# Designing an antibody against a HicA family toxin

An arginine stands in the middle of a helix, with another arginine one turn away on either side. This positively charged ridge marks our site on the target, a type II toxin-antitoxin system HicA family toxin from Methanocalculus. Every structure and every shift in binding described here is computed, not measured.

Target sequence: MKLSPVKAEKIIKILEETGFSCIRQKGSHIIMKHPDGRSIVIPDHQGEDLGRGIVRSIIRQAGLTREDFVNMLSK

Starting antibody Fv: VH: QVQLKESGPGLVAPSQSLSITCTVSGLSLTKPIDNWVRQPPGKGLEWLGMIDEFDDEDYNSTLKSRLSISKDNSKSQIFLKMNSLQTIDDARYYCVRVSDSSTYFRYWGQGTLVTVSA VL: QAVVTQESALTTSPGETVTLTCRSSTGAVTPFNYANWVQEKPDHLFTGLIGATSNRVPGVPARFSGSLIGDKAALTITGAQTEDEAIYFCALLQNDLEVFGGGTKLTVL

Numbering runs sequentially along each chain. Antibody residues are labelled heavy-chain or light-chain, and the residues they contact are the target's. Each trial alters the template, the best design so far.

## Heavy-chain D56E and S102N

What happens if both side chains grow a little?

Result: The pair is predicted to bind worse. In CDR-H2, heavy-chain D56 makes a salt bridge with target R52 and a hydrogen bond to the L3 backbone; glutamate holds only K2. In CDR-H3, heavy-chain N102 loses serine's backbone hydrogen bond to R60. Either loss could be responsible.

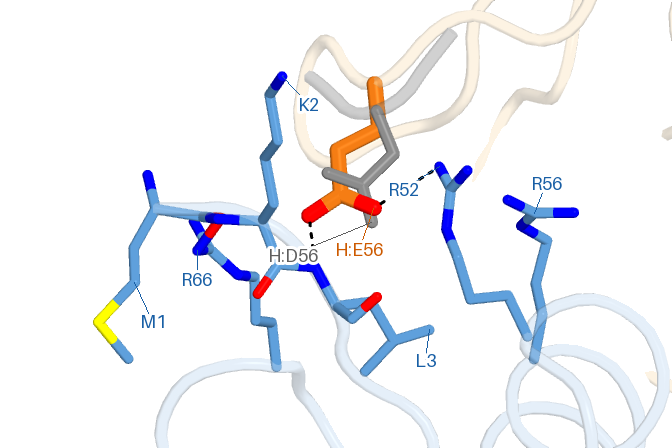
Heavy-chain D56E near K2, L3 and R52, with the old side chain gray, the new one orange and target residues blue. Only one of the repeated predictions is pictured each time, with dashes for its possible hydrogen bonds; a bond that most other predictions lack is treated as absent in the text.

## Heavy-chain F54Y

Does a hydroxyl on this CDR-H2 ring matter?

Result: The change is predicted to be beneficial and enters the template. Phenylalanine packs against target L3 and R66. Tyrosine gives up L3 but stays against R66 and hydrogen-bonds to its backbone, which probably explains the gain. Heavy-chain D56 also acquires a salt bridge with K2.

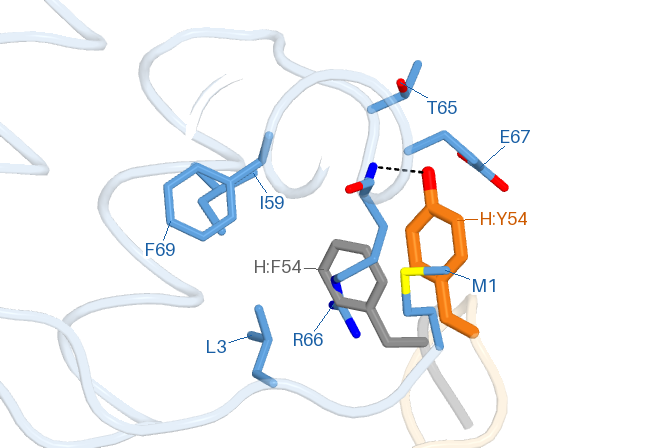
Heavy-chain F54Y with target L3, R66 and E67.

## Heavy-chain E57D and D58Y, light-chain F32W and L93T

How do larger rings at two positions and smaller side chains at two others fare?

Result: The modelled interaction gets much weaker. Heavy-chain Y58 cannot keep aspartate's salt bridges with target R52 and R56, and the antibody shifts. Light-chain W32 leaves the patch around V41 and I54 for R38, Q61 and G63, while light-chain T93 comes off G53. A new backbone hydrogen bond from heavy-chain D57 to R52 evidently does not compensate.

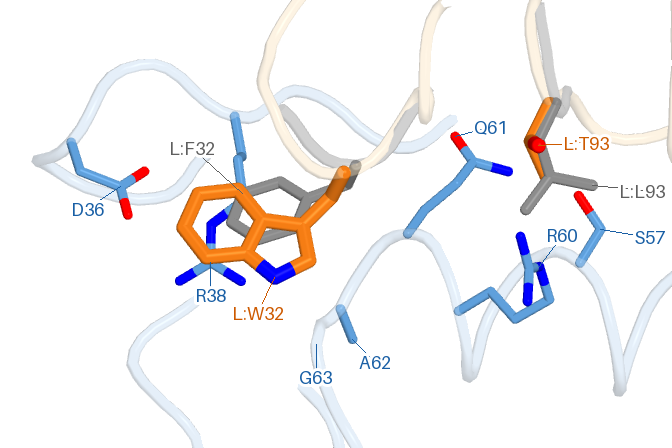
Light-chain F32W and L93T near R38, S57 and Q61, with the old binder laid onto the new pose.

## Heavy-chain D52Y and D100Q, light-chain L93T and D96Q

What if three aspartates become neutral and a leucine becomes threonine?

Result: This variant is far inferior by the score. No reliable pose emerges. In the template, heavy-chain D52 pairs with target R56 and R66, heavy-chain D100 has a backbone hydrogen bond to R60, and light-chain L93 and D96 sit against G51 to G53. Removing so much negative charge opposite arginines is a plausible cause.

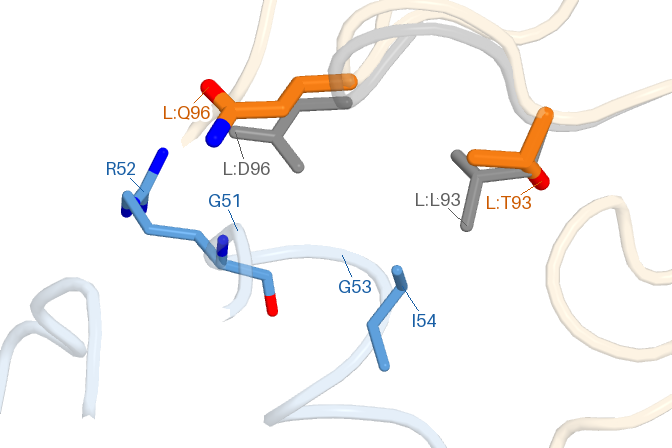
Light-chain D96Q and L93T laid onto the earlier pose, beside G51, R52 and G53.

## Heavy-chain D56Y and D58Y

Can tyrosines stand in for these CDR-H2 aspartates?

Result: Binding is predicted to be much weaker. Together the aspartates form salt bridges with target K2, R52, R56 and R66. Heavy-chain Y56 merely rests against K2, and heavy-chain Y58 grazes R56. The rings apparently offer little in exchange for the charge pairs.

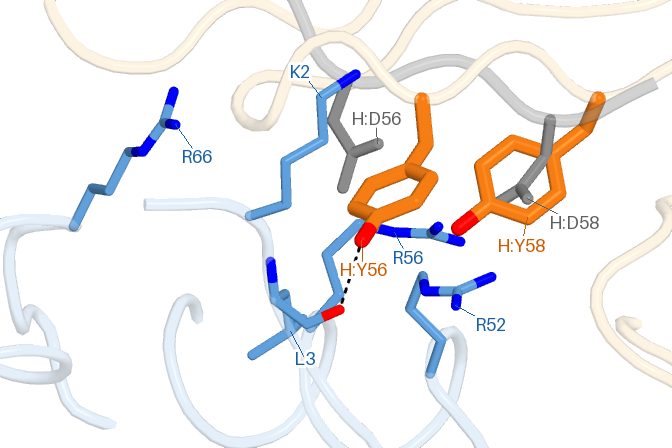
Heavy-chain D56Y and D58Y with target K2, R52, R56 and R66.

## Heavy-chain D58F

What does a ring do at position 58 alone?

Result: The change is predicted to be strongly deleterious. Phenylalanine lies against target R52, G53 and R56, but aspartate's salt bridges vanish, and heavy-chain D56 loses its own with K2 and R56. This single change suggests that the arginines favor a carboxylate here over extra packing.

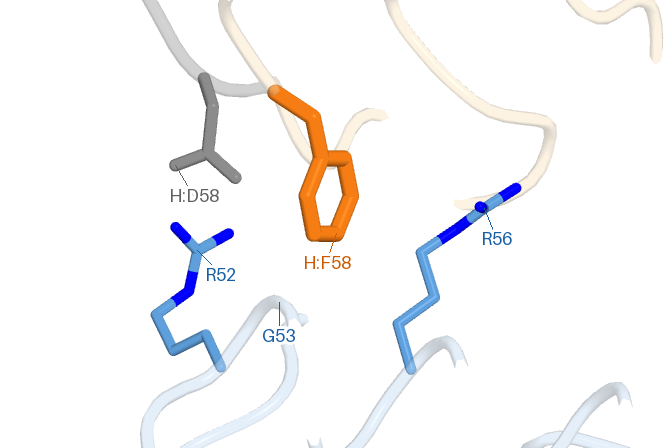
Heavy-chain D58F with target R52, G53 and R56.

## Heavy-chain D56N, D100S and S102T, light-chain F32L

How do these modest substitutions add up?

Result: The design is predicted to bind far worse. The model cannot place it with confidence. Asparagine removes the charge behind the salt bridges of heavy-chain D56, heavy-chain positions 100 and 102 border target R60, and leucine replaces the light-chain ring against V41 and P43. Their effects cannot be separated.

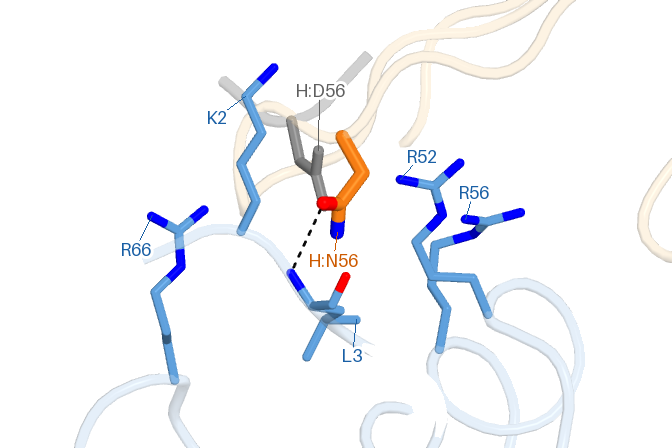
Heavy-chain D56N with target K2, L3, R52, R56 and R66.

## Heavy-chain Y54N and D100W, light-chain T30L and Y34S

What if two tyrosines shrink while two other residues gain bulk?

Result: The score puts this variant far below the template. Its pose is uncertain. It removes the heavy-chain ring on target R66 and the light-chain ring on I54 and S57, while adding bulk near R60 and H29. Lost packing and crowding are both possible causes.

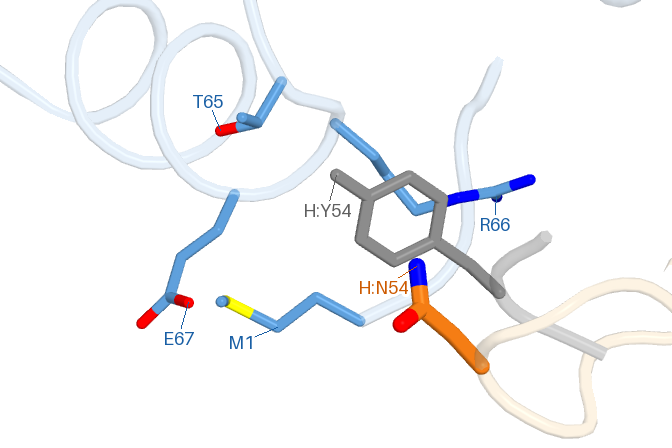
Heavy-chain Y54N with target T65, R66 and E67.

## Heavy-chain D58E and S101P

What comes of a longer acid in CDR-H2 and a proline in CDR-H3?

Result: The pair is predicted to bind more tightly, and both changes are kept. Heavy-chain E58 preserves the salt bridges with target R52 and R56. Heavy-chain P101 has no stable contact where serine brushed R60 and Q61, but it may stiffen the loop. New salt bridges join heavy-chain D100 to R60 and light-chain D96 to R52, although heavy-chain D56 releases R52.

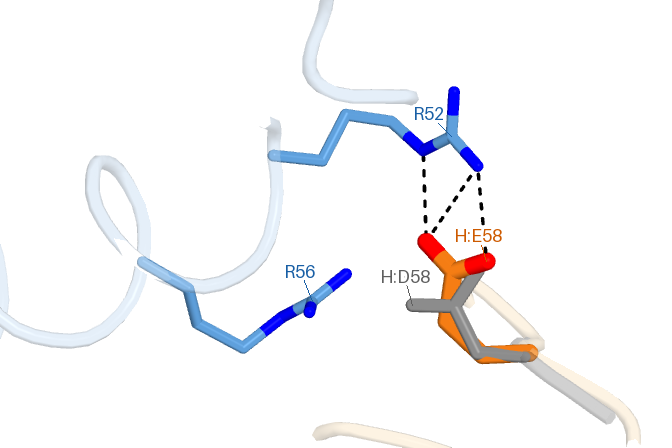
Heavy-chain D58E with target R52 and R56.

## Heavy-chain D56I

How does a branched hydrocarbon suit this position?

Result: The change is predicted to be highly deleterious. No dependable pose is found. Isoleucine's side chain can supply neither aspartate's hydrogen bond to the target L3 backbone nor its salt bridges with R56 and R66, so the position probably needs a polar group.

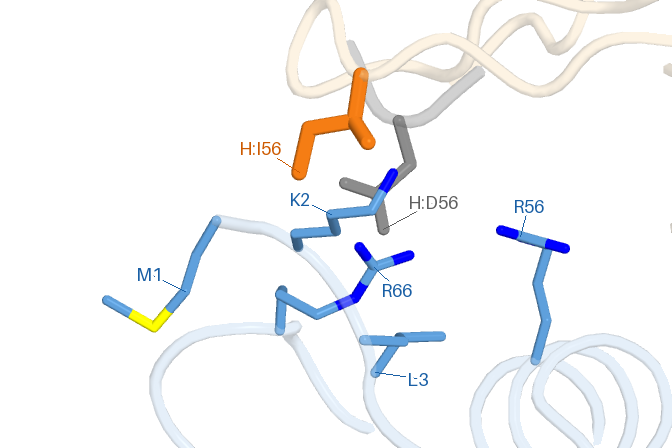
Heavy-chain D56I laid onto the earlier pose, near K2, L3, R56 and R66.

## Heavy-chain D56Q, V98T and D100G

What about an amide at 56, with threonine and glycine in CDR-H3?

Result: The variant is superior by the score and becomes the template. Heavy-chain Q56 keeps the hydrogen bond to the target L3 backbone and makes one to R66, suggesting that well-placed polarity can serve without charge. Heavy-chain G100 trades a salt bridge with R60 for a backbone hydrogen bond, and heavy-chain P101 now engages R60 too. Heavy-chain T98, like valine, only grazes it. No one change can claim the gain.

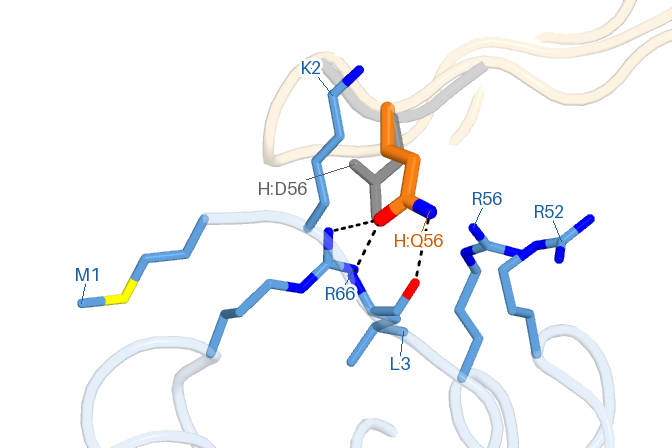
Heavy-chain D56Q with target K2, L3 and R66.

## Heavy-chain E53D and T103D

What do two aspartates near target R60 do?

Result: The pair is predicted to be neutral and is not kept. Heavy-chain D53 retains glutamate's salt bridge with R60 and adds R66, while heavy-chain D103 pairs with R60 where threonine had no lasting contact. Heavy-chain P101, however, loses R60 and Q61, so gains and losses may cancel.

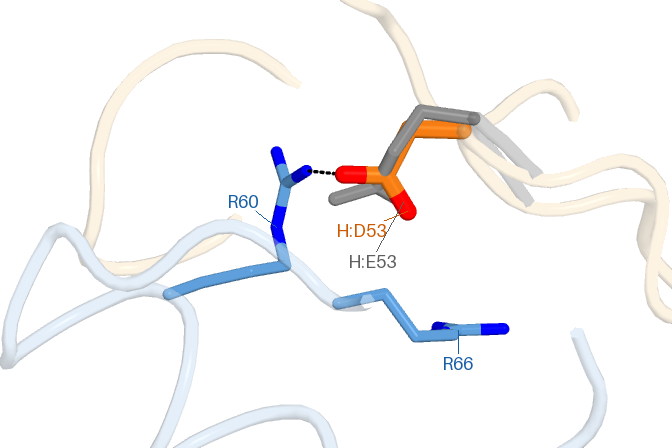
Heavy-chain E53D with target R60 and R66.

## Heavy-chain D52E and E53T, light-chain Y34H and D96Q

What follows from lengthening one acid, neutralizing two and exchanging a ring?

Result: Predicted binding weakens greatly. The variant has no trustworthy pose. Heavy-chain E53 and light-chain D96 give up the charges that pair with target R60 and R52, a likely cost. The longer heavy-chain E52 might also fit poorly against R56 and R66, as might light-chain H34 against I54 and S57.

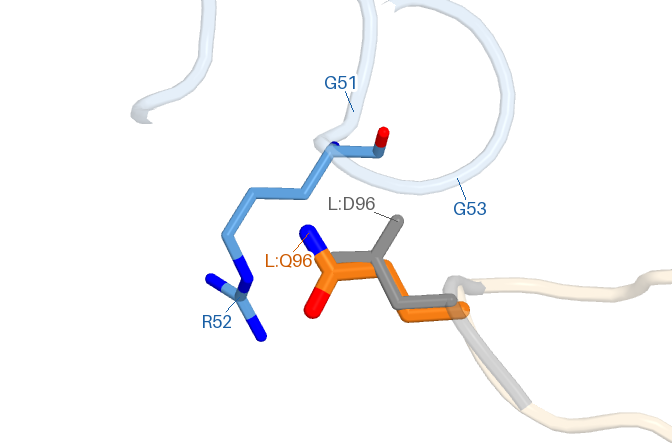
Light-chain D96Q laid onto the earlier pose, beside G51, R52 and G53.

## Heavy-chain D52T and E58W

Can threonine and tryptophan take over from these acids?

Result: This design is predicted to bind much more weakly. Its placement is unresolved. The template's carboxylates both pair with target R56, and between them reach R52 and R66. Neither replacement can form a salt bridge, which probably accounts for the drop.

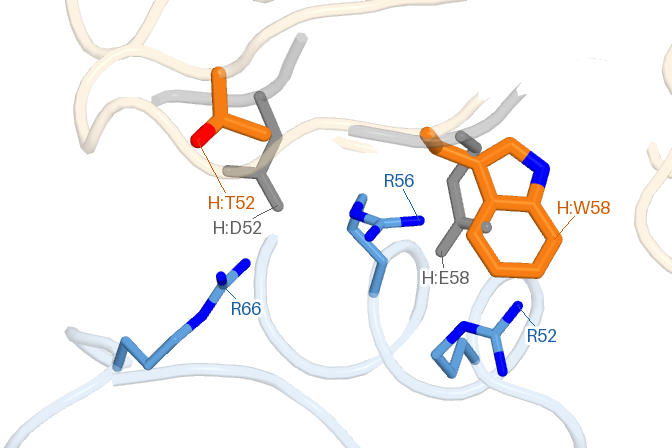
Heavy-chain E58W and D52T laid onto the earlier pose, near R52, R56 and R66.

## Light-chain F32L

Does this CDR-L1 residue have to be aromatic?

Result: The change is predicted to be neutral, so the template stands. Leucine loses target I42 but still covers H29, V41, P43 and I54, and neighbouring light-chain T30 and P31 settle against H29 and V41. A suitably shaped aliphatic side chain seems sufficient.

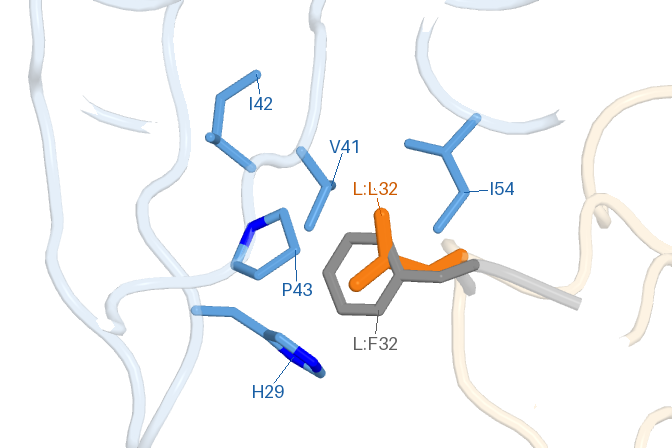
Light-chain F32L with target H29, V41, I42, P43 and I54.

## Heavy-chain Y54D and light-chain F32I

What if these rings become an acid and a branched hydrocarbon?

Result: The modelled interaction gets weaker. Heavy-chain D54 gains a salt bridge with target R66 but loses tyrosine's hydrogen bond to its backbone. Light-chain I32 touches only P43 of the patch that phenylalanine covers. Either change could carry the cost.

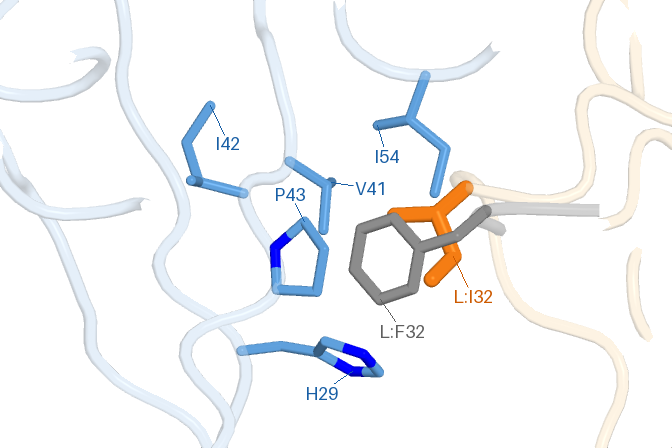
Light-chain F32I with target H29, V41, I42, P43 and I54.

## Heavy-chain K31M, T103D and Y104K, light-chain T30A

How do changes spread over CDR-H1, CDR-H3 and CDR-L1 combine?

Result: The variant is predicted to bind better, and all four changes are carried forward. Heavy-chain M31 keeps lysine's backbone hydrogen bond to target R60, and heavy-chain K104 hydrogen-bonds to S57 as tyrosine does. Heavy-chain D103 has no persistent contact, and light-chain A30 just brushes H29. Light-chain Y34 exchanges I54 for Q61. These contacts do not clearly explain the gain.

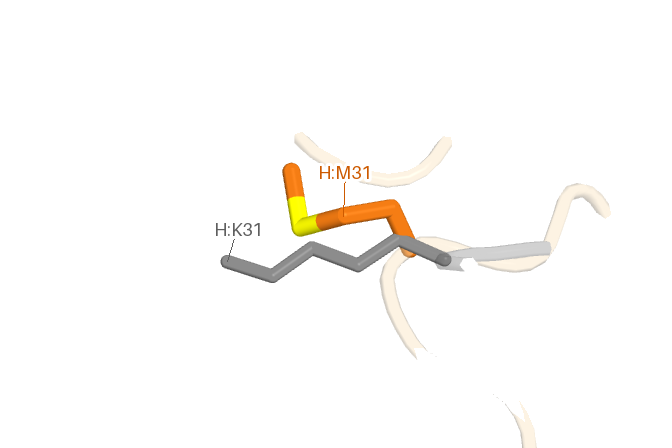
Heavy-chain K31M, with no target residue close enough to be drawn.

## The final design

This last template is the best overall. It has a confidently modelled interface and is predicted to bind far better than the start. It carries heavy-chain K31M, F54Y, D56Q, D58E, V98T, D100G, S101P, T103D and Y104K, with light-chain T30A.

Final sequence: VH: QVQLKESGPGLVAPSQSLSITCTVSGLSLTMPIDNWVRQPPGKGLEWLGMIDEYDQEEYNSTLKSRLSISKDNSKSQIFLKMNSLQTIDDARYYCVRTSGPSDKFRYWGQGTLVTVSA VL: QAVVTQESALTTSPGETVTLTCRSSTGAVAPFNYANWVQEKPDHLFTGLIGATSNRVPGVPARFSGSLIGDKAALTITGAQTEDEAIYFCALLQNDLEVFGGGTKLTVL

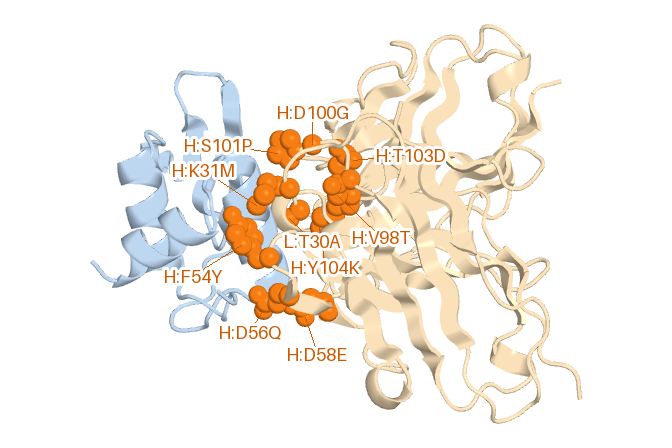
The final complex, target pale blue and binder pale orange, with side chains that differ from the start as orange spheres.

## What does this target want?

The predictions favor acids facing the target's arginines: heavy-chain D52 against R56 and R66, E58 against R52 and R56, and an acid at 53 against R60. At heavy-chain 54 they favor tyrosine, which hydrogen-bonds to the R66 backbone. Heavy-chain 56 appears to need a polar side chain that reaches the L3 backbone, as aspartate and glutamine do.

On the light chain, the modelled interface relies on phenylalanine or leucine at 32 over target V41 and P43, tyrosine at 34 beside S57 and Q61, and L93 and D96 against the start of the helix around R52 and G53.

The predictions argue against aromatic residues at heavy-chain 58, isoleucine at heavy-chain 56, and removing several of the interface acids together. Extra salt bridges alone do not guarantee a computed gain.